Scientist: The target is a putative acyl carrier protein from Streptomyces: MSVQFEQLKEILVTRLRVAEEQVTPEATWEDIELDSLAMVELSLMLEENCGLQIGDDELLETPTISDMVRLMEERSTKA

The starting nanobody, numbered sequentially along its chain, is: QLQLVESGGGLVQAGGSMRLSCAASGFSFTAAFGWHRQAPGKQRELVAKIAREETRYDDSVKGRFTISRDNTKNTVYLQMNSLKVEDTAVYYCAALVIRRGRLLRYWGQGTQVTVSS

This is the structural model for those sequences.
Amino acid sequence: MSVQFEQLKEILVTRLRVAEEQVTPEATWEDIELDSLAMVELSLMLEENCGLQIGDDELLETPTISDMVRLMEERSTKA
Amino acid sequence: QLQLVESGGGLVQAGGSMRLSCAASGFSFTAAFGWHRQAPGKQRELVAKIAREETRYDDSVKGRFTISRDNTKNTVYLQMNSLKVEDTAVYYCAALVIRRGRLLRYWGQGTQVTVSS
């Protein structure tokens, strides 16, 4: 699993209370029972904890966990 | 039926205050909301957003603007203090919802705020 996947999983499990076994690359945000409040909170946590700028437009374009991980990886390699 | 209607805009002198309202008909209390603005010739930009209790502000408005929500009235507010000419823009209310596994954003029609020197 990538570093970015493990970072995202930790936030989902520890901060947003997602069950660890639900966090799979194929899962959609609805599959893991996040609502729009939780999605915005996730973006704020990614900014604060990982230094990654994920705006609402990017959230709209990332329907699955693997899509978010890919975006996080892209932002990390540009540094 | 989902609808966002902004009100409260108008003309105000620099240094003045104004409160914008957004009536959010048909949205549940689990929706996240935000205010965006668009000045002439510029792209629409985030001003403030509010989740359940957490807020975030653009740096240009921190300490001057306050976003809040009243779930009993299904209304979102933007209190704007110490207004500057550069705050002149059309202000839009936005709501985020999840439908069928997709995060979607709904926009209001906007309300004009004009700050005169």

Colleague: However plausible they look, all the structures and binding effects here are computed, not measured.

Scientist: What happens in the first round, when the binder's alanine 32 goes to glutamine?

Colleague: Predicted binding is reduced. Ala32, in CDR1, lies against the target's Leu37 and Val40 and makes a backbone hydrogen bond to its Ser36. With glutamine the binder cannot be placed reliably, perhaps because a longer side chain has no room so close to that helix. Alanine stays.

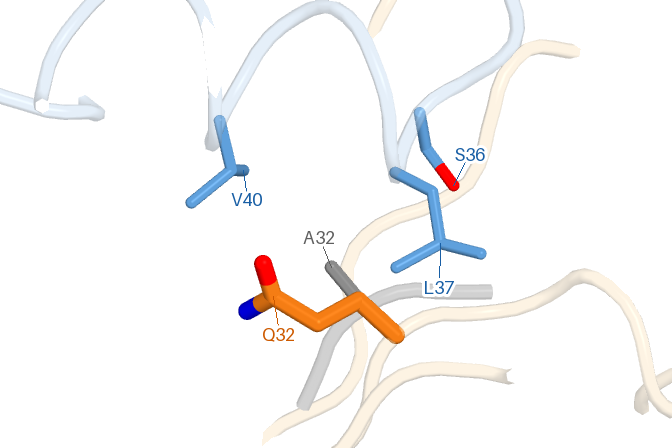
Alanine 32 to glutamine is shown with the old side chain gray, the new one orange, and target residues Ser36, Leu37 and Val40 blue. Each close-up shows one of several predicted models, with close polar atoms joined by dashes; a bond that most other predictions lack is treated as absent in the text.

Scientist: And alanine 32 to leucine?

Colleague: That also comes out behind in the prediction, again without a dependable binding geometry. Leucine would match the greasy character of the target's Leu37 and Val40, so the two results together suggest that size matters more here than polarity.

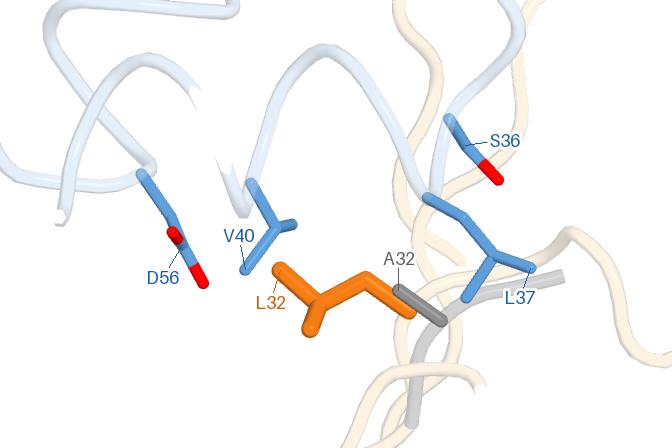
Alanine 32 to leucine is laid onto the earlier design's pose, beside target Ser36, Leu37, Val40 and Asp56.

Scientist: What about valine 97 to threonine, in CDR3?

Colleague: Predicted binding is essentially unchanged. The two side chains have nearly the same shape, and each only grazes the target's Ser36. A backbone hydrogen bond from the binder's Gly101 to target Glu30 disappears at no evident cost. The working design keeps valine.

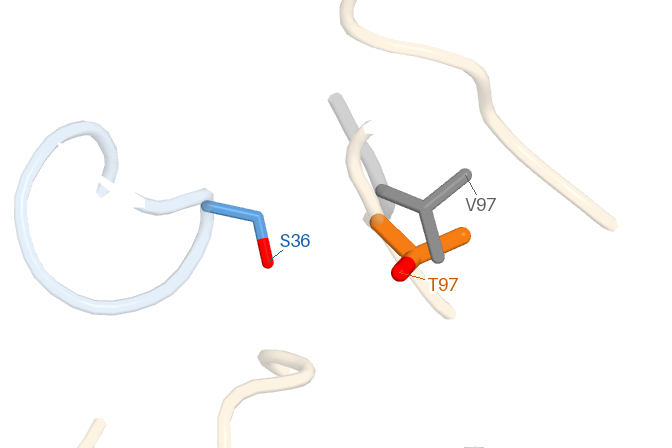
Valine 97 to threonine is shown next to target Ser36.

Scientist: How does glutamate 54 to arginine fare, in CDR2?

Colleague: Computed binding stays about level. Glu54 rests against the target's Glu41, placing like charges together. Arginine forms salt bridges with target Glu41 and Glu48 and reaches Leu44 and Met45, but it also comes near the target's Arg15. That new repulsion may offset the gains. The edit is not kept.

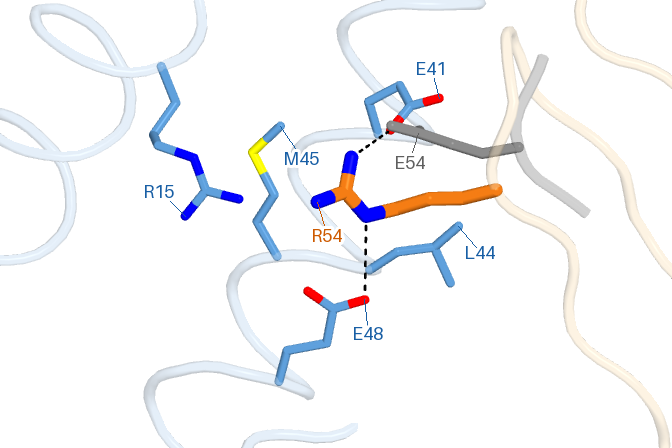
Glutamate 54 to arginine is shown among target Arg15, Glu41, Leu44, Met45 and Glu48.

Scientist: And leucine 103 to phenylalanine?

Colleague: The modelled interface deteriorates. Leu103, in CDR3, fits against the target's Ser36, Leu59 and Leu60, whereas the variant has no trustworthy placement. Both side chains are hydrophobic, so the likely trouble is the bulk and rigidity of the ring. Leucine remains.

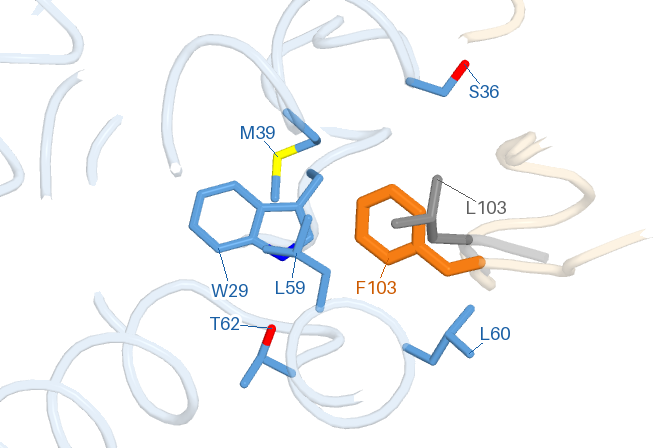
Leucine 103 to phenylalanine is shown with target Trp29, Ser36, Met39, Leu59, Leu60 and Thr62.

Scientist: What does isoleucine 98 to phenylalanine do?

Colleague: Computed binding goes up. Ile98, also in CDR3, contacts the target's Asp35 and Ser36. Phenylalanine keeps those contacts and extends to target Trp29, Leu34 and Met39, a hydrophobic patch that a broad ring seems better able to cover. The binder's Gly101 loses its backbone hydrogen bond to target Glu30, apparently an affordable price. Phe98 enters the working design.

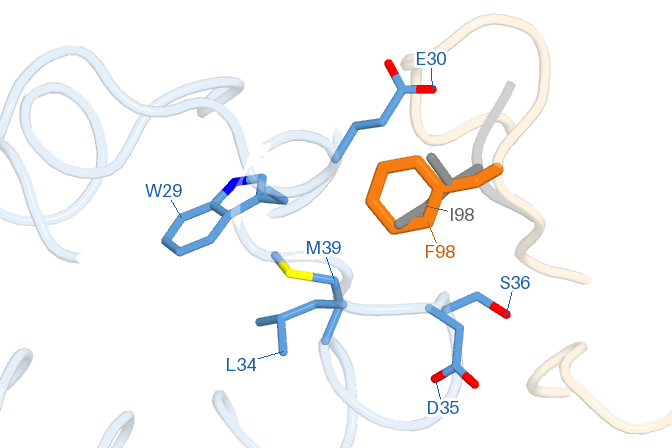
Isoleucine 98 to phenylalanine is shown with target Trp29, Glu30, Leu34, Asp35, Ser36 and Met39.

Scientist: The next round combines arginine 56 to asparagine, valine 97 to threonine and arginine 105 to asparagine. What follows?

Colleague: Predicted binding is sharply reduced, and the edits are dropped. Arg56, in CDR2, pairs with the target's Glu47 and lies along its Leu44. Arg105, in CDR3, does the same with target Asp57 and Leu60. Short, neutral asparagine cannot make those salt bridges, and no convincing complex emerges. Thr97 made little difference alone, so suspicion falls on losing one or both arginines.

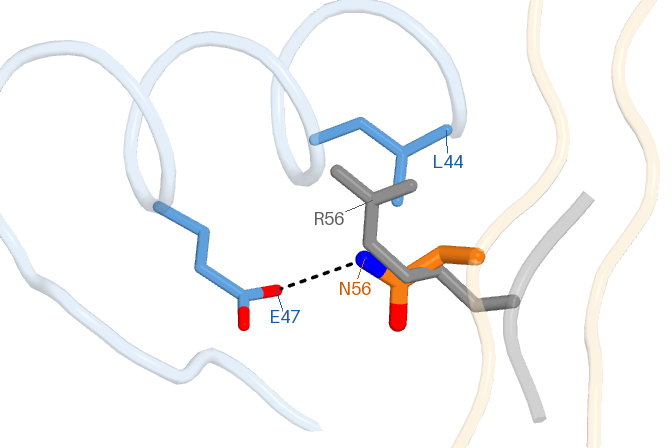
Arginine 56 to asparagine is shown beside target Leu44 and Glu47.

Scientist: What about phenylalanine 29 to tyrosine, glutamate 54 to tyrosine and arginine 105 to valine?

Colleague: That set comes out far behind in the prediction. In the working design, Phe29 only brushes the target's Leu37, while Glu54 leans on target Glu41 and Leu44. Valine at 105 gives up the charge that pairs with target Asp57, a plausible cause, but the variant's geometry is uncertain and the edits cannot be separated.

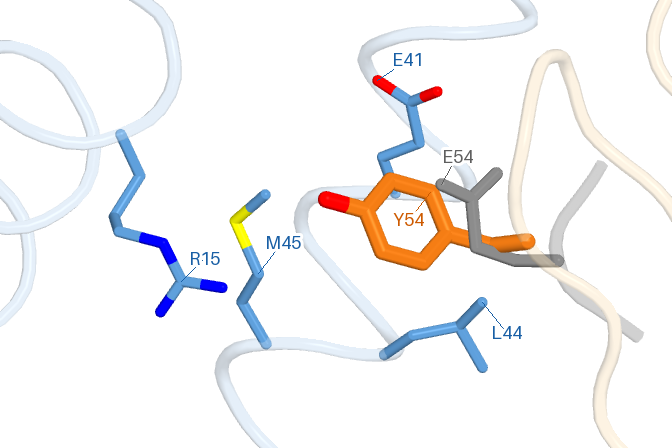
Glutamate 54 to tyrosine is shown among target Arg15, Glu41, Leu44 and Met45.

Scientist: And phenylalanine 29 to aspartate with leucine 104 to glutamate?

Colleague: Predicted binding is improved, and both are carried forward. Before and after, position 29 in CDR1 hardly reaches the target's Leu37, and position 104 in CDR3 just skims its Leu60. Elsewhere, the binder's Ala51 loses contact with target Val40. Both edits put a charge in place of a peripheral hydrophobic group, but the contacts do not explain the gain.

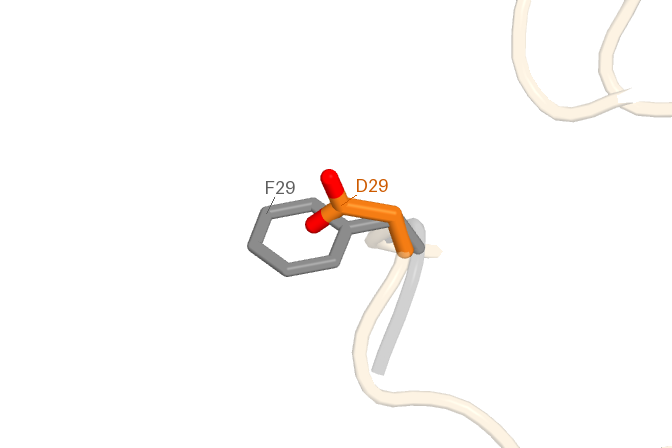
Phenylalanine 29 to aspartate is shown with no target residue close enough to draw.

Scientist: What comes of alanine 51 to arginine, arginine 52 to tyrosine and leucine 103 to threonine?

Colleague: Computed binding goes down steeply, so none is kept. In CDR2, Ala51 sits against the target's Glu41, with which Arg52 now forms a salt bridge. The edits enlarge the former, remove the latter's charge, and offer target Leu59 and Leu60 a smaller, more polar partner at 103. Any of these could explain why the variant has no clear way to bind in the model.

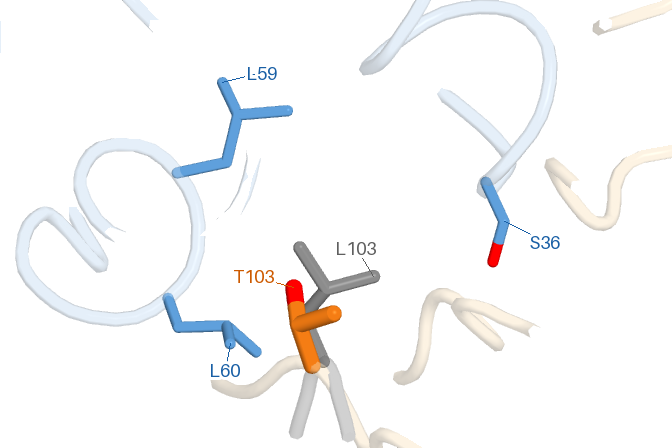
Leucine 103 to threonine is laid onto the earlier design's pose, beside target Ser36, Leu59 and Leu60.

Scientist: How about arginine 56 to glycine, leucine 96 to serine and arginine 105 to glutamine?

Colleague: The modelled interface deteriorates badly, leaving the binder's position unresolved. Leu96, in CDR3, contacts the target's Asp56 and Leu60 and makes a backbone hydrogen bond to its Ser36. Serine could keep that bond but would fill less space, and the other edits remove the charges facing target Glu47 and Asp57. The share of each is unknown, and the working design stands.

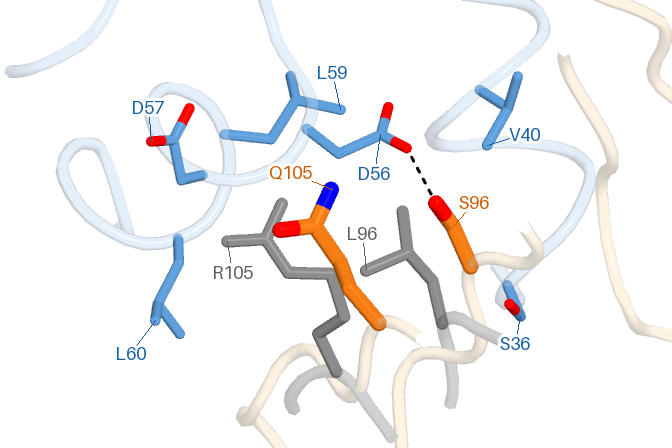
Leucine 96 to serine and arginine 105 to glutamine are shown with target Ser36, Val40, Asp56, Asp57, Leu59 and Leu60.

Scientist: What does arginine 56 to phenylalanine do by itself?

Colleague: It comes out behind in the prediction. The ring still meets the target's Leu44, but the salt bridge to its Glu47 is gone, and a new contact between binder Lys49 and target Val40 does not compensate. Either the lost charge or a bulky nonpolar group near an acid could be responsible. The edit is discarded.

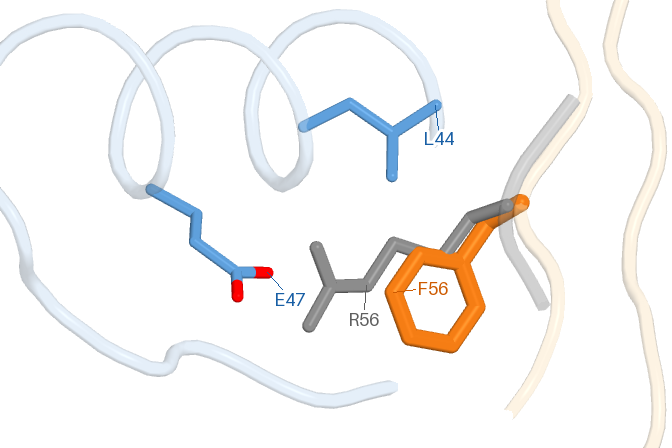
Arginine 56 to phenylalanine is shown beside target Leu44 and Glu47.

Scientist: And threonine 30 to histidine, alanine 51 to tyrosine and arginine 105 to isoleucine?

Colleague: Predicted binding is greatly reduced, with no reliable arrangement of the complex. Thr30, in CDR1, touches the target's Asp35 and shares a hydrogen bond with its Leu37, backbone to backbone. Rings at 30 and 51 might crowd the target, while isoleucine cannot pair with its Asp57. Every set so far that removes Arg105 falls far behind, though none tests that position alone.

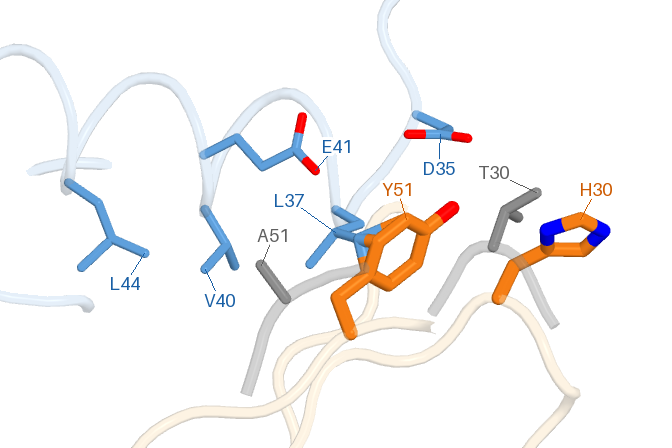
Threonine 30 to histidine and alanine 51 to tyrosine are shown with target Asp35, Leu37, Val40, Glu41 and Leu44.

Scientist: What about alanine 31 to glutamine, glutamate 53 to lysine and arginine 56 to glycine?

Colleague: The modelled interface improves, and all three join the working design. Position 31 stays at the fringe of target Ser36 and Leu37, position 53 has no consistent partner, and Gly56 gives up the salt bridge to target Glu47. Elsewhere, the binder's framework His36 gains a hydrogen bond to target Asp56, while binder Lys49 loses its salt bridge to that residue and meets target Val40. The binder also loses Thr30's backbone bond to target Leu37 and Leu96's contact with target Leu60.

Lysine may suit this acidic target at long range, or glycine may let the binder settle differently, but no single edit can take the credit. In this combination, at least, Arg56 is dispensable.

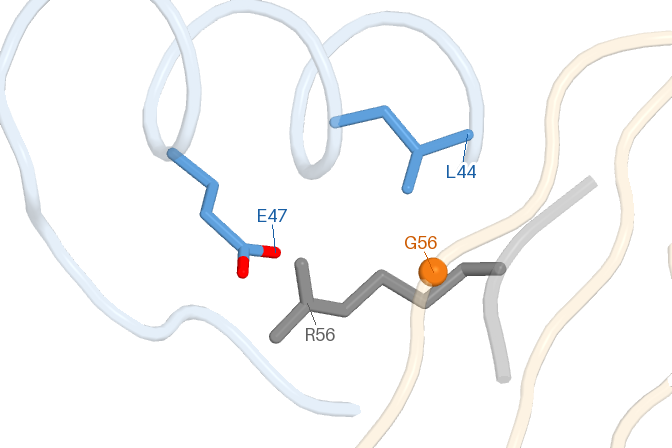
Arginine 56 to glycine is shown beside target Leu44 and Glu47.

Scientist: How do glutamate 54 to arginine and leucine 103 to phenylalanine fare together?

Colleague: Computed binding goes down a long way, and neither is kept. Arginine would relieve the like-charge pairing with the target's Glu41, but phenylalanine replaces the leucine resting on target Leu59 and Leu60, and the binder cannot be positioned with confidence. The earlier single edits make Phe103 the likelier cause.

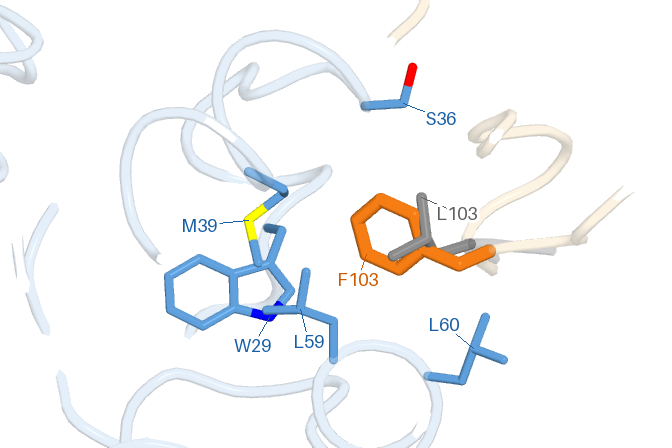
Leucine 103 to phenylalanine is shown with target Trp29, Ser36, Met39, Leu59 and Leu60.

Scientist: And threonine 55 to phenylalanine with phenylalanine 98 to tyrosine?

Colleague: The pair comes out behind in the prediction. Position 55, in CDR2, scarcely reaches the target's Leu44 either way. Tyr98 retains target Trp29 and Asp35 but loses Ser36 and Met39. Its hydroxyl may fit poorly in that partly nonpolar site and shift the ring, although Phe55 could contribute too. Both are set aside.

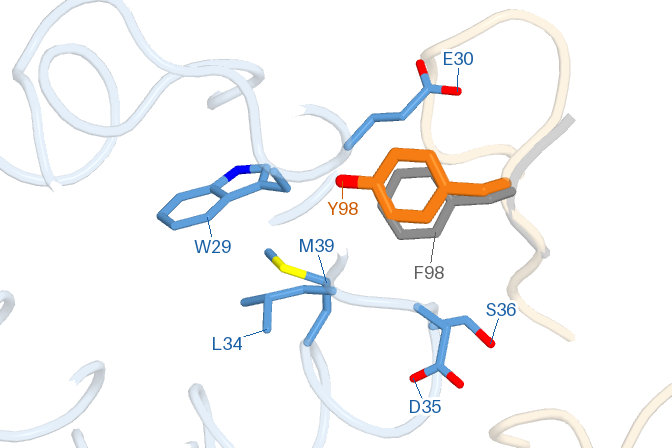
Phenylalanine 98 to tyrosine is shown with target Trp29, Glu30, Leu34, Asp35, Ser36 and Met39.

Scientist: What happens with glutamine 31 to alanine, the starting residue?

Colleague: Predicted binding is improved, so alanine is adopted. Neither side chain does more than graze the target's Ser36 and Leu37. However, the neighbouring binder Thr30 regains its contact with target Asp35 and its backbone bond to Leu37, which binder Ala51 now touches too. Phe98 loses contact with target Trp29. The smaller residue probably lets CDR1 seat more closely.

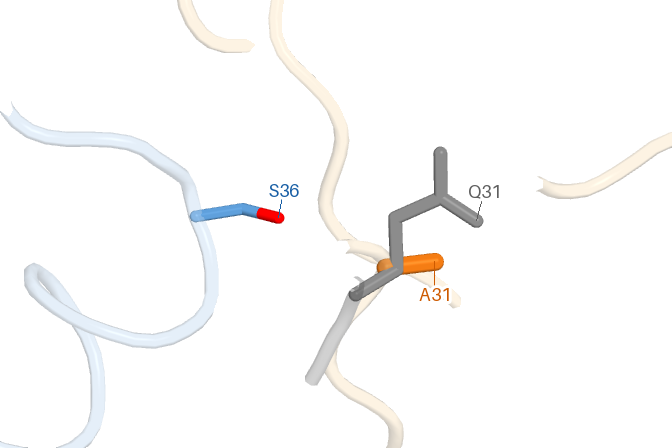
Glutamine 31 to alanine is shown next to target Ser36.

Scientist: And phenylalanine 98 to valine?

Colleague: Computed binding goes down. Valine still meets the target's Asp35 and Ser36 but falls short of Met39, and binder Thr30 loses target Asp35. The binder gains a backbone hydrogen bond from Ala32 to target Ser36 and a salt bridge from Arg52 to target Glu41, but these do not make up the difference. As with isoleucine, limited reach seems to be the weakness. Phenylalanine stays.

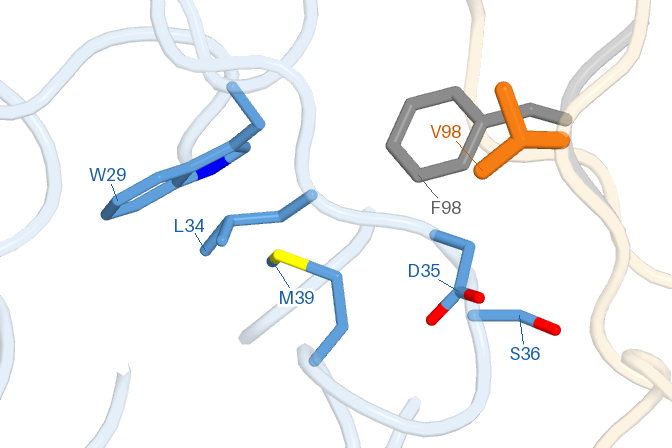
Phenylalanine 98 to valine is shown with target Trp29, Leu34, Asp35, Ser36 and Met39.

Scientist: Which design is best overall?

Colleague: The working design, with phenylalanine 29 to aspartate, glutamate 53 to lysine, arginine 56 to glycine, isoleucine 98 to phenylalanine and leucine 104 to glutamate. It comes out far ahead of the start in the prediction, with a confidently modelled interface. Its sequence is: QLQLVESGGGLVQAGGSMRLSCAASGFSDTAAFGWHRQAPGKQRELVAKIARKETGYDDSVKGRFTISRDNTKNTVYLQMNSLKVEDTAVYYCAALVFRRGRLERYWGQGTQVTVSS

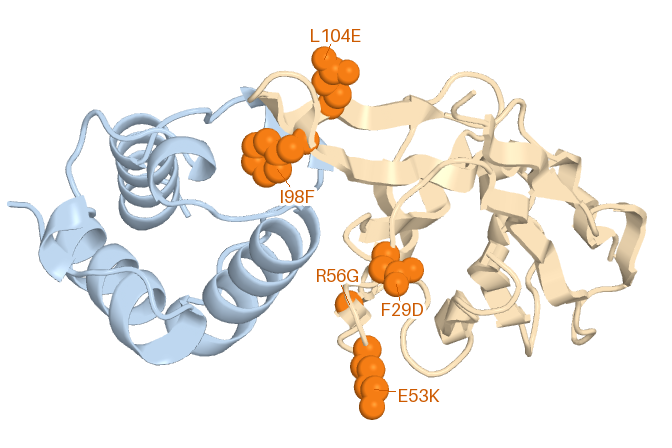
The whole final complex is shown with the target pale blue, the binder pale orange, and side chains that differ from the start as orange spheres.

Scientist: So what does this target want from a binder?

Colleague: The predictions favor a close fit around the target helix carrying Ser36, Leu37 and Val40. The binder holds it with backbone hydrogen bonds from Thr30 and Leu96 and small side chains at Ala32 and Ala51, and alanine is preferred to glutamine at 31. In CDR3, they favor phenylalanine at 98, reaching target Met39, and leucine at 103, against target Leu59 and Leu60.

The target's acidic Asp56 and Asp57 are met by the binder's Arg105, with His36 also bonding to Asp56, while binder Lys49 hydrogen-bonds to target Ser43 and the backbone of Ile54. Arg105 looks worth keeping, although that evidence comes from combined edits. Likewise, the binder's Asp29 with Glu104, and Lys53 with Gly56, are favored only as pairs.

The predictions argue against bulk at 32, phenylalanine at 56 or 103, and a short branched side chain at 98. They also show no net reward for extra salt bridges from position 54, where arginine trades one like-charge neighbour for another.